# A nanobody on the helical face of FliT

The surface this nanobody covered on FliT, a flagellar protein from Natronospira, was largely helical, with a run of glutamates beside a patch of leucine and alanine. Every structure and every effect on binding described here came from computation, not from an experiment.

Target sequence: MAAVFEQEWLERLPLPRRALLERVAELQTEIAEAAAGGDWVRTSELERQRAGKLHQLYRNLDSLSGEEGEALAEVTRRLIEEDRALVDRVARERDRLGVELGSLRRGQRAVDAYTRHAEG

Starting nanobody: QVQLQESGGGLVQPGGSLRLSCAASGFTLSSANTRWYRQAPGEEREFVAFISSNGSSTNYADSVKGRFTISRDNGKNTLYLQMNSLKPEDTAVYFCVARIGLLKLSWGQGTQVTVSS

Folding the sequences together gives this model.
């Protein structure tokens, strides 16, 4: 069952915007799952889809009432809070996989780069 | 109140099959995107399988593709996981998961699957 707070804000939004928010929330879950499984092609495709849905969500803000705008802002804030955790997880998993696969090559490049920059 | 109750777990030999069931109450299962997850001792929960609310889309973890099938019986409000060609590494507690709100996933209590000779 959805939280009472979450349902209250959603009821204030027009149906098309509610549908976009629901798709964004599902995409965030799918992204987390794909990233945890190391499926970076799928992760990237889903991230593009989420970006597109977010863009659509904020189109034509002038059509919203003050109450609808407040609801959108609050729900967005909650999605962004979840998204920060998601973005951090995806970045860490991407880095972990890259480090594991290219650790020898990266070690050589890091030594070269740090030697040059550390002299500055 | 929303509840998910798994059943059908048990002890099975390698190569065997099991079908897990997840009975949903308090909401209509076919109106929700649903998943199976599993958790082996000392490990984080791992995605296993997904089915979309209208049933048109499914997805599987690479480790189970071709062996596991997610499905749903809307008349019984029940989600299933058919597990074939079971391996010792499939040993885990299996959880049924449903999206019941914008930011909310509901989890079942889990059912133990043990694959051992």
């Amino acid at each position: 069952m959805a939280a009472v707070f979450e349902q209250e804000w959603l009821e204030r939004l027009p149906l098309p915007r509610r549908a976009l928010l629901e798709r964004v929330a599902e995409l965030q879950t799918e992204i987390a799952e794909a990233a945890a499984g190391g499926d970076w092609v799928r992760t990237s495709e889903l991230e593009r889809q989420r970006a597109g849905k977010l863009h659509q969500l904020y189109r034509n803000l002038d059509s919203l009432s003050g109450e609808e705008g407040e609801a959108l802002a609050e729900v967005t804030r909650r999605l962004i809070e979840e998204d920060r955790a998601l973005v951090d997880r995806v970045a860490r998993e991407r880095d972990r996989l890259g480090v594991e696969l290219g650790s020898l090559r990266r070690g050589q490049r890091a030594v070269d780069a740090y030697t040059r920059h550390a002299e500055g | 109140q929303v509840q998910l109750q798994e059943s059908g777990g048990g002890l099975v030999q390698p190569g065997g099959s099991l079908r897990l069931s997840c009975a949903a109450s308090g909401f209509t299962l076919s109106s929700a995107n649903t998943r199976w997850y599993r958790q082996a001792p000392g490990e984080e929960r791992e995605f296993v399988a997904f089915i979309s609310s209208n049933g048109s889309s499914t997805n599987y973890a690479d480790s189970v593709k071709g062996r596991f099938t997610i499905s749903r019986d809307n008349g019984k409000n029940t989600l299933y996981l058919q597990m074939n060609s079971l391996k010792p590494e499939d040993t885990a507690v299996y959880f049924c998961v449903a999206r019941i709100g914008l930011l909310k996933l509901s989890w079942g209590q889990g059912t133990q699957v043990t694959v051992s000779s």

Residues are numbered sequentially along each chain, not by an antibody scheme. All mutations were in the binder, and each candidate was built from and compared with the reference, the best design up to that point.

## The CDR loops along the helix

The first candidate combined Arg99→Leu, Leu102→Phe and Leu103→Phe in CDR3. Arg99 had formed a salt bridge with target Glu26 and hydrogen bonds to Thr29 and the Ala25 backbone. Leu102 had rested against target Glu6, Leu10, Leu21, Glu22 and Ala25, and Leu103 against target Glu6, Arg78, Leu79 and Glu82.

The prediction was for much weaker binding than the reference. No reliable pose emerged. Losing arginine's polar contacts was a plausible cause, but so was the added aromatic bulk.

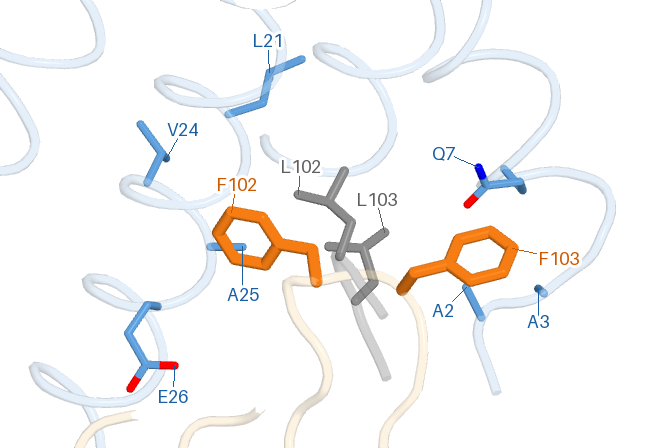
Leu102→Phe and Leu103→Phe laid onto the earlier pose, with old side chains gray, new ones orange, and target residues, including Leu21, Ala25 and Glu26, blue. The close-ups each come from a single predicted structure, whose polar contacts are dashed; some don't hold up in repeat predictions, and the text doesn't count them.

Leu102→Pro replaced a leucine that, besides its packing, had hydrogen-bonded through its backbone to target Glu6. What this did to predicted binding was improve it, and the candidate became the reference.

Proline kept target Leu10 and Glu22 as the pose shifted. Binder Phe50 met target Glu30, while binder Asn59 and Asp62 gained hydrogen bonds to the target backbone at Glu33 and Ala36, respectively. Binder Tyr37 stopped packing against target Glu33. Proline restricts the backbone and lacks an amide hydrogen, which may have favored this new seating.

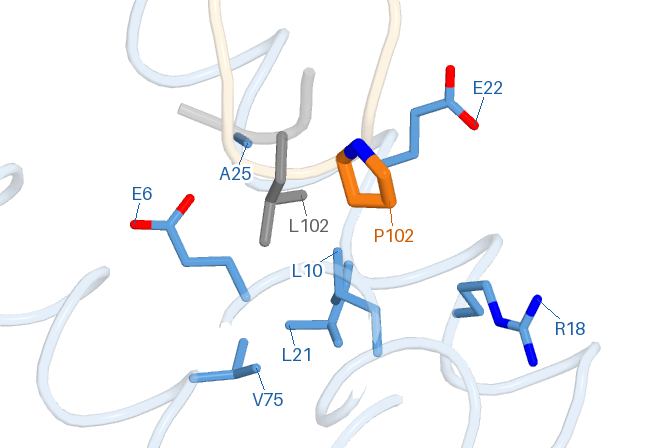
Leu102→Pro beside target Glu6, Leu10, Leu21 and Glu22.

In CDR1, Asn33→Lys changed a residue that had touched and hydrogen-bonded to target Glu26. The effect on computed binding was strongly detrimental. Lysine formed a salt bridge with target Glu30 but sat near the positive target Arg23, and binder Phe50 lost its packing on Glu30. Those costs may have outweighed the new charge pair.

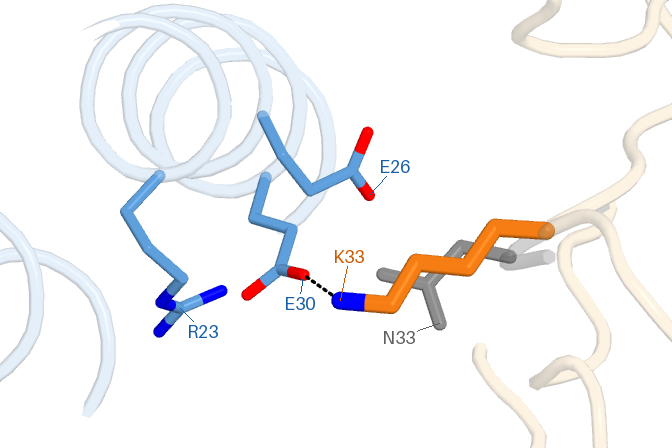
Asn33→Lys with target Arg23, Glu26 and Glu30.

Gly101→Arg came with Leu103→Arg. The glycine had no lasting contact, and the leucine by now lay against target Val75 and Leu79. Binding was predicted to weaken sharply, and the binder could not be placed with confidence. Crowding or lost glycine flexibility might have disturbed the loop, but neither mutation was isolated.

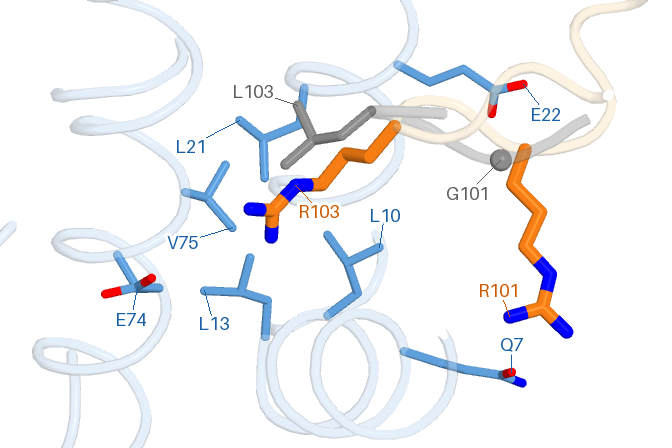
Gly101→Arg and Leu103→Arg laid onto the earlier pose, near target Leu10, Leu21, Glu22 and Val75.

The next candidate paired Leu103→Arg with Ser53→Asp, changing the same leucine and a CDR2 serine with no regular target partner. This variant improved modelled binding, and both mutations were carried forward.

Arg103 lay along target Leu10, Leu21 and Ala25 and hydrogen-bonded to the Leu21 backbone, while Asp53 made no steady contact. Binder Pro102 gave up target Leu10, and binder Tyr37 regained its packing against target Glu33. Arginine's hydrocarbon stem and polar tip probably suited this patch, although a contribution from Asp53 could not be excluded.

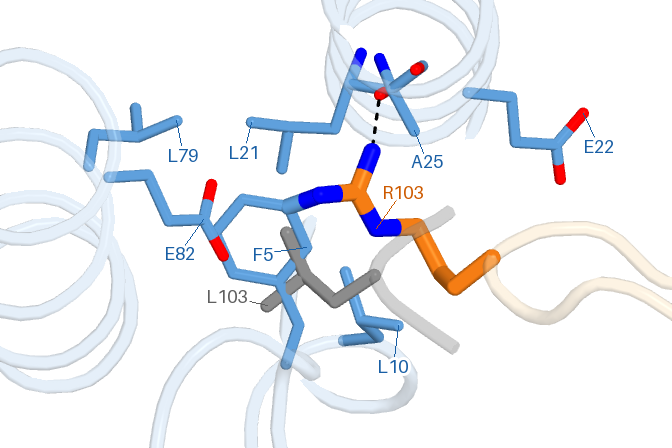
Leu103→Arg among target Leu10, Leu21, Ala25 and Glu82.

## Around the central glutamates

Phe50→Asn and Arg103→Val removed the ring resting on target Glu30 and the arginine spanning target Leu10, Leu21 and Ala25. Their effect on predicted binding was highly unfavorable. No dependable pose remained, perhaps because shorter side chains withdrew support from separate parts of the interface.

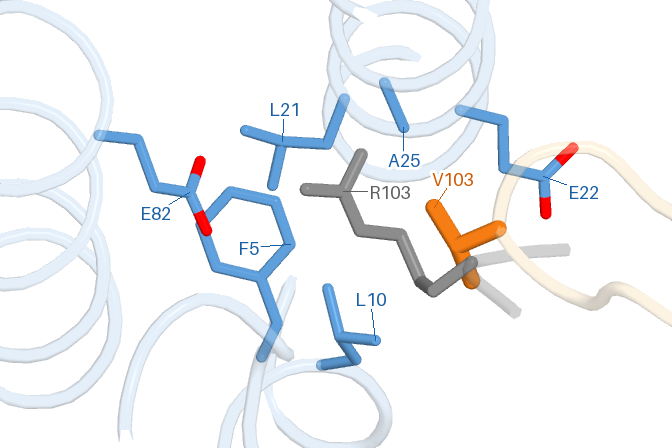
Arg103→Val laid onto the earlier pose, near target Leu10, Leu21 and Ala25.

Arg35→Tyr, Arg99→His and Pro102→Arg were tried together. Arg35 had formed salt bridges with target Glu26 and Glu33, Arg99 had held target Ala25, Glu26 and Thr29, and Pro102 had grazed target Glu22. The computed verdict was far weaker binding, with no trustworthy placement. Neither tyrosine nor a mostly neutral histidine replaces arginine's charge, a likely problem on this acidic stretch, though losing proline may also have mattered.

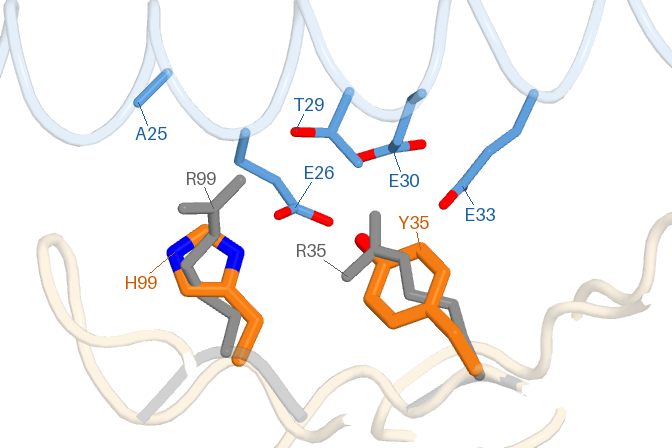
Arg35→Tyr and Arg99→His laid onto the earlier pose, facing target Glu26, Thr29 and Glu33.

Leu105→Asn altered a CDR3 residue that had only brushed target Thr29. What it did to expected binding was reduce it greatly. Asparagine found no steady partner, binder Tyr37 and Phe50 lost their packing, and binder Arg99 lost its hydrogen bond to target Ala25. The leucine may have braced the loop and its neighbors.

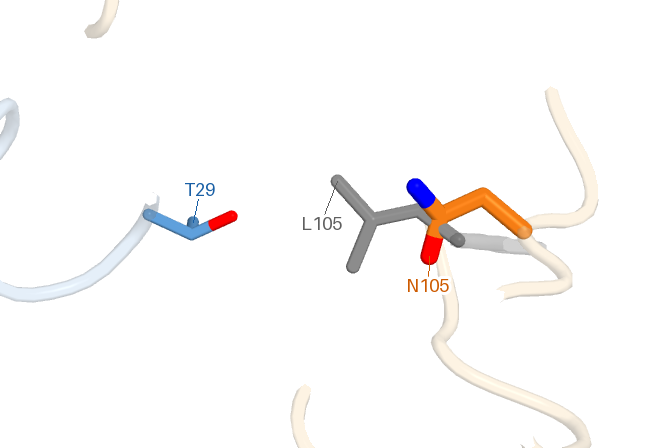
Leu105→Asn beside target Thr29.

## CDR3 and its neighboring contacts

Arg103→Glu reversed the charge of the residue lying across target Leu10, Leu21 and Ala25. The modelled effect on binding was severely detrimental. The pose moved, leaving glutamate without a lasting contact. Its carboxylate could not donate the hydrogen bond to target Leu21, and the acidic surface probably repelled it.

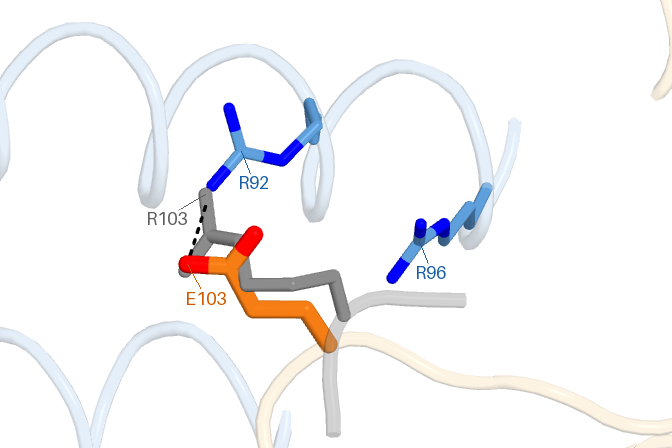
Arg103→Glu with the old binder laid onto the new pose, near target Arg92 and Arg96.

Arg103→Ile offered the same patch a branched hydrophobic side chain. Predicted binding fell far below the reference. In a shifted pose, isoleucine touched target Glu6, Ala25 and Leu79, with a backbone hydrogen bond to Glu6. Binder Pro102 regained target Leu10, but binder Phe50, Asn59 and Asp62 lost the contacts acquired with the proline mutation. Local packing apparently came at the expense of the wider interface.

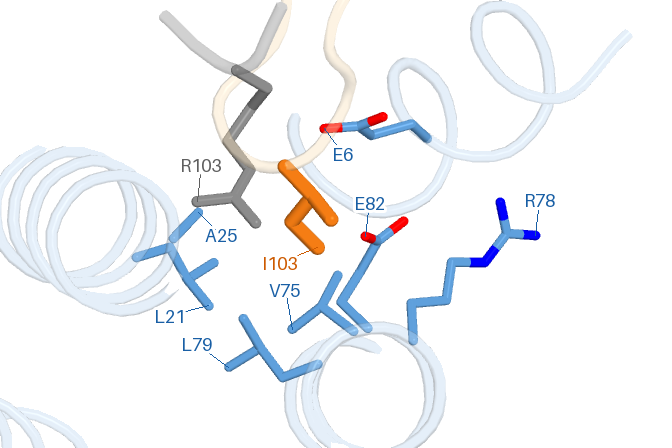
Arg103→Ile with target Glu6, Ala25 and Leu79.

Another candidate carried Arg35→Leu, Asn59→Asp and Leu105→Phe. Arg35 had paired with target Glu26 and Glu33, Asn59 had bonded to the target's Glu33 backbone, and Leu105 had skimmed target Thr29. The variant greatly reduced computed binding and yielded no convincing pose. Removing positive charge and adding negative charge near glutamates was a likely liability, though the blame could not be divided.

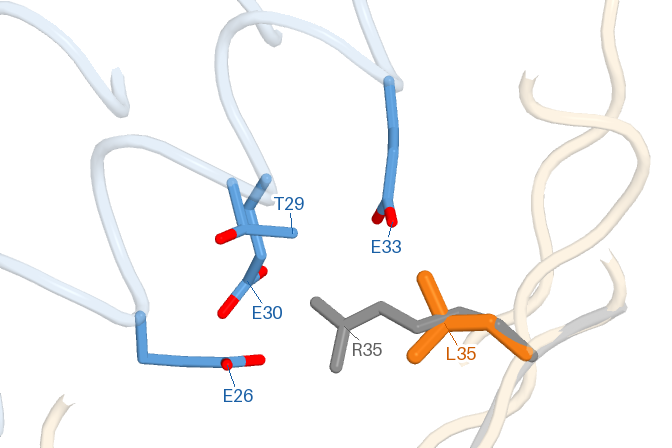
Arg35→Leu laid onto the earlier pose, facing target Glu26, Thr29, Glu30 and Glu33.

Pro102→Leu and Arg103→Leu restored the starting loop, replacing proline's light touch on target Glu22 and arginine's contacts around target Leu21. The predicted effect on binding was very unfavorable. The leucines recovered much of their original packing, but the pose shifted and binder Phe50, Asn59 and Asp62 again lost contacts. A hydrophobic tip seemed to draw the nanobody into a poorer orientation.

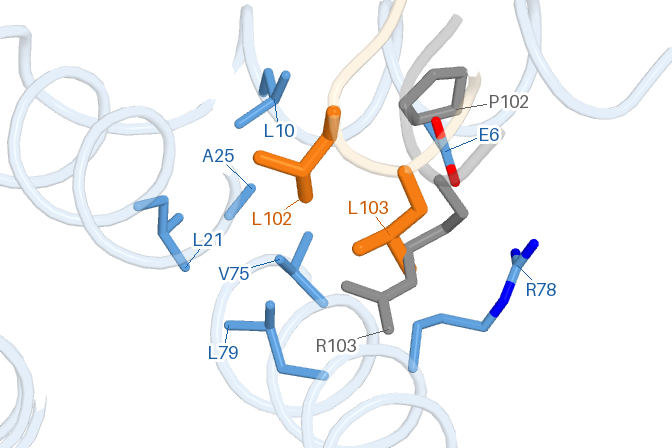
Pro102→Leu and Arg103→Leu with the old binder laid onto the new pose, near target Glu6, Leu10, Leu21 and Leu79.

## CDR1, CDR2 and the rim

Asn33→Lys returned alongside Ile100→Leu and Gly101→Arg. Asn33 had hydrogen-bonded to target Glu26, while the other residues had no steady contacts. The prediction was for improved binding, and this candidate became the reference.

Lys33 again touched target Glu26, paired with Glu30 and sat near Arg23, and binder Phe50 again lost its packing. Neither Leu100 nor Arg101 engaged the target consistently. The contacts did not explain why lysine fared differently this time; the accompanying mutations or the intervening changes at 53 and 103 may have mattered.

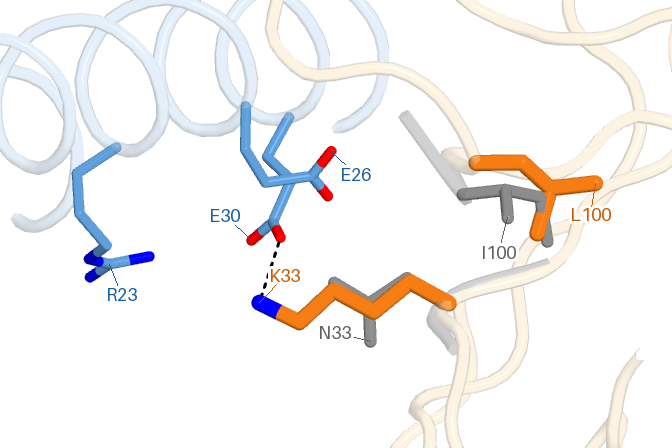
Asn33→Lys and Ile100→Leu with target Arg23, Glu26 and Glu30.

Ser56→Asp changed a CDR2 residue with no persistent target contact. It did essentially nothing to predicted binding and was not kept. Aspartate also lacked a partner, probably lying too far away for its charge to count.

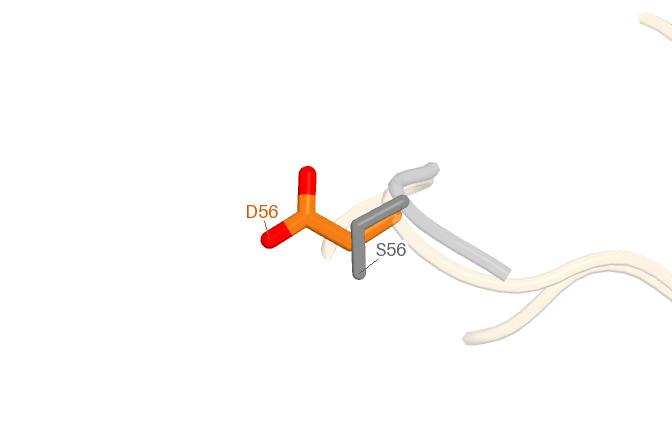
Ser56→Asp, with no target residue close enough to draw.

Phe50→Leu was paired with Thr58→Ile. The ring now only skimmed target Glu26, Glu30 and Glu33, and the threonine had no regular contact. The effect on modelled binding was strongly detrimental. No reliable pose was found, suggesting that at least one of these residues helped shape the binding face.

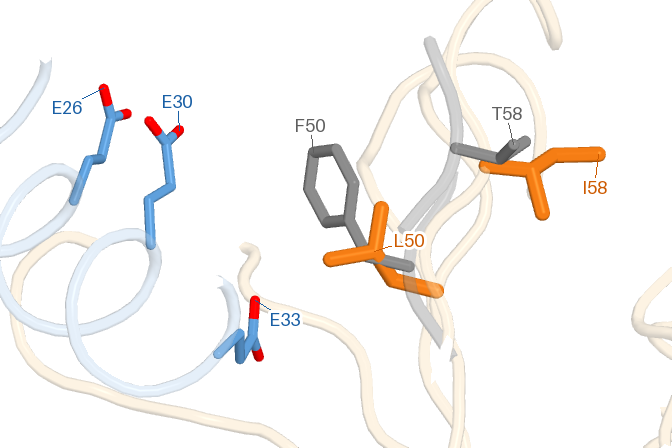
Phe50→Leu and Thr58→Ile with target Glu26, Glu30 and Glu33.

Lys104→Thr removed a CDR3 charge that had no steady target partner. Computed binding was about unchanged, and the reference stood. Threonine made no lasting contact either, consistent with a side chain that contributed little to the interface.

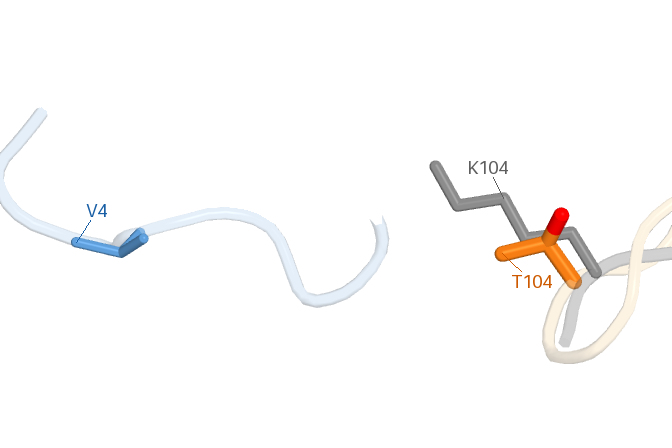
Lys104→Thr near target Val4.

Thr34→Ser was combined with Ser56→Asp, both at positions without sustained target contact. The variant made little difference to expected binding and was set aside. Neither new residue engaged FliT, which probably explained the tolerance.

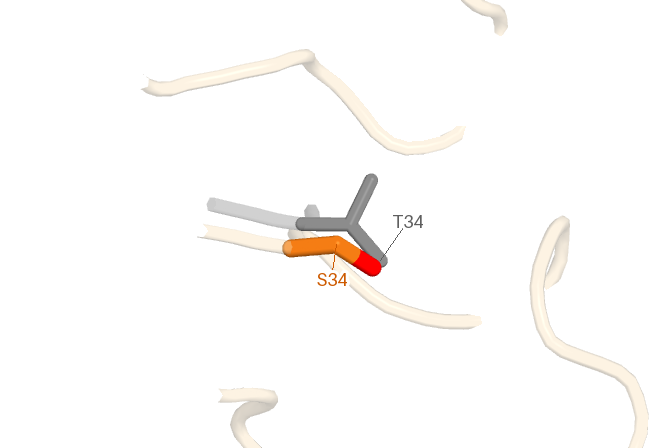
Thr34→Ser, with no target residue within drawing range.

Phe50→Leu was then tested alone, replacing the ring that grazed target Glu26, Glu30 and Glu33. Its predicted effect on binding was severely detrimental, with no credible pose. This mutation was thus enough to account for the loss seen with Thr58→Ile. The flat ring may have supported neighboring binder side chains in a way leucine could not.

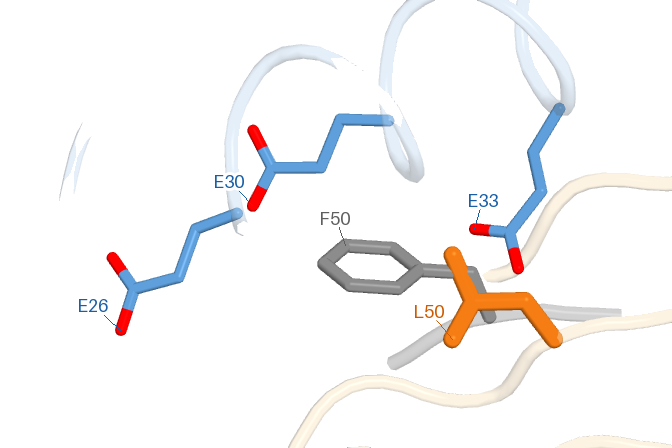
Phe50→Leu facing target Glu26, Glu30 and Glu33.

Thr34→Ser on its own trimmed a methyl group from a residue without steady target contact. Binding was predicted to stay about level, so the reference was retained. Serine gained no contact, and the methyl appeared dispensable.

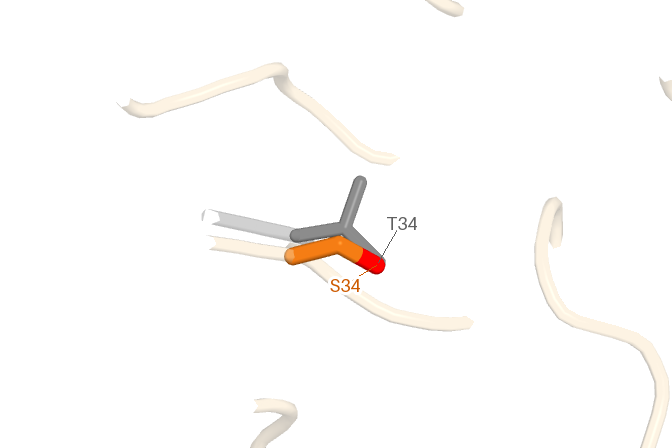
Thr34→Ser, with no target residue near enough to show.

## The whole interface

The best design carried Asn33→Lys, Ser53→Asp, Ile100→Leu, Gly101→Arg, Leu102→Pro and Leu103→Arg. Its predicted binding was far better than that of the starting nanobody, and its interface was modelled with confidence.

Final sequence: QVQLQESGGGLVQPGGSLRLSCAASGFTLSSAKTRWYRQAPGEEREFVAFISDNGSSTNYADSVKGRFTISRDNGKNTLYLQMNSLKPEDTAVYFCVARLRPRKLSWGQGTQVTVSS

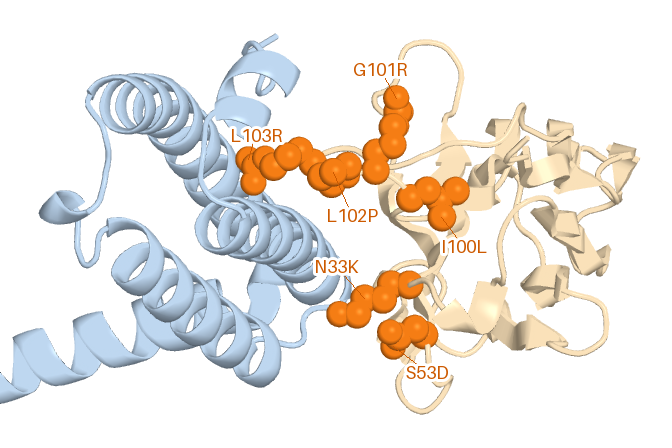
The final complex, with FliT pale blue, the nanobody pale orange, and side chains that differ from the start as orange spheres.

The predictions favored long, positive side chains facing FliT's glutamates. Binder Arg35 paired with target Glu26 and Glu33, and binder Arg99 with target Glu26. Binder Lys33 reached target Glu30, but belonged to an improvement only in combination. Further along, binder Tyr37, Phe47 and Asn59 met target Glu33, while binder Asp62 and Lys65 hydrogen-bonded to the target backbone at Ala36 and Gly37.

At the CDR3 tip, the preference was for proline at 102 and arginine at 103, which in the final model covered target Leu10, Leu21 and Ala25 and formed a salt bridge with target Glu82. The predictions also favored keeping the binder's aromatic Phe50 and hydrophobic Leu105, however slight their direct contacts. They argued against stripping out the central arginines, putting an acid at 103, or giving the tip hydrophobic packing that cost contacts across the rest of the face.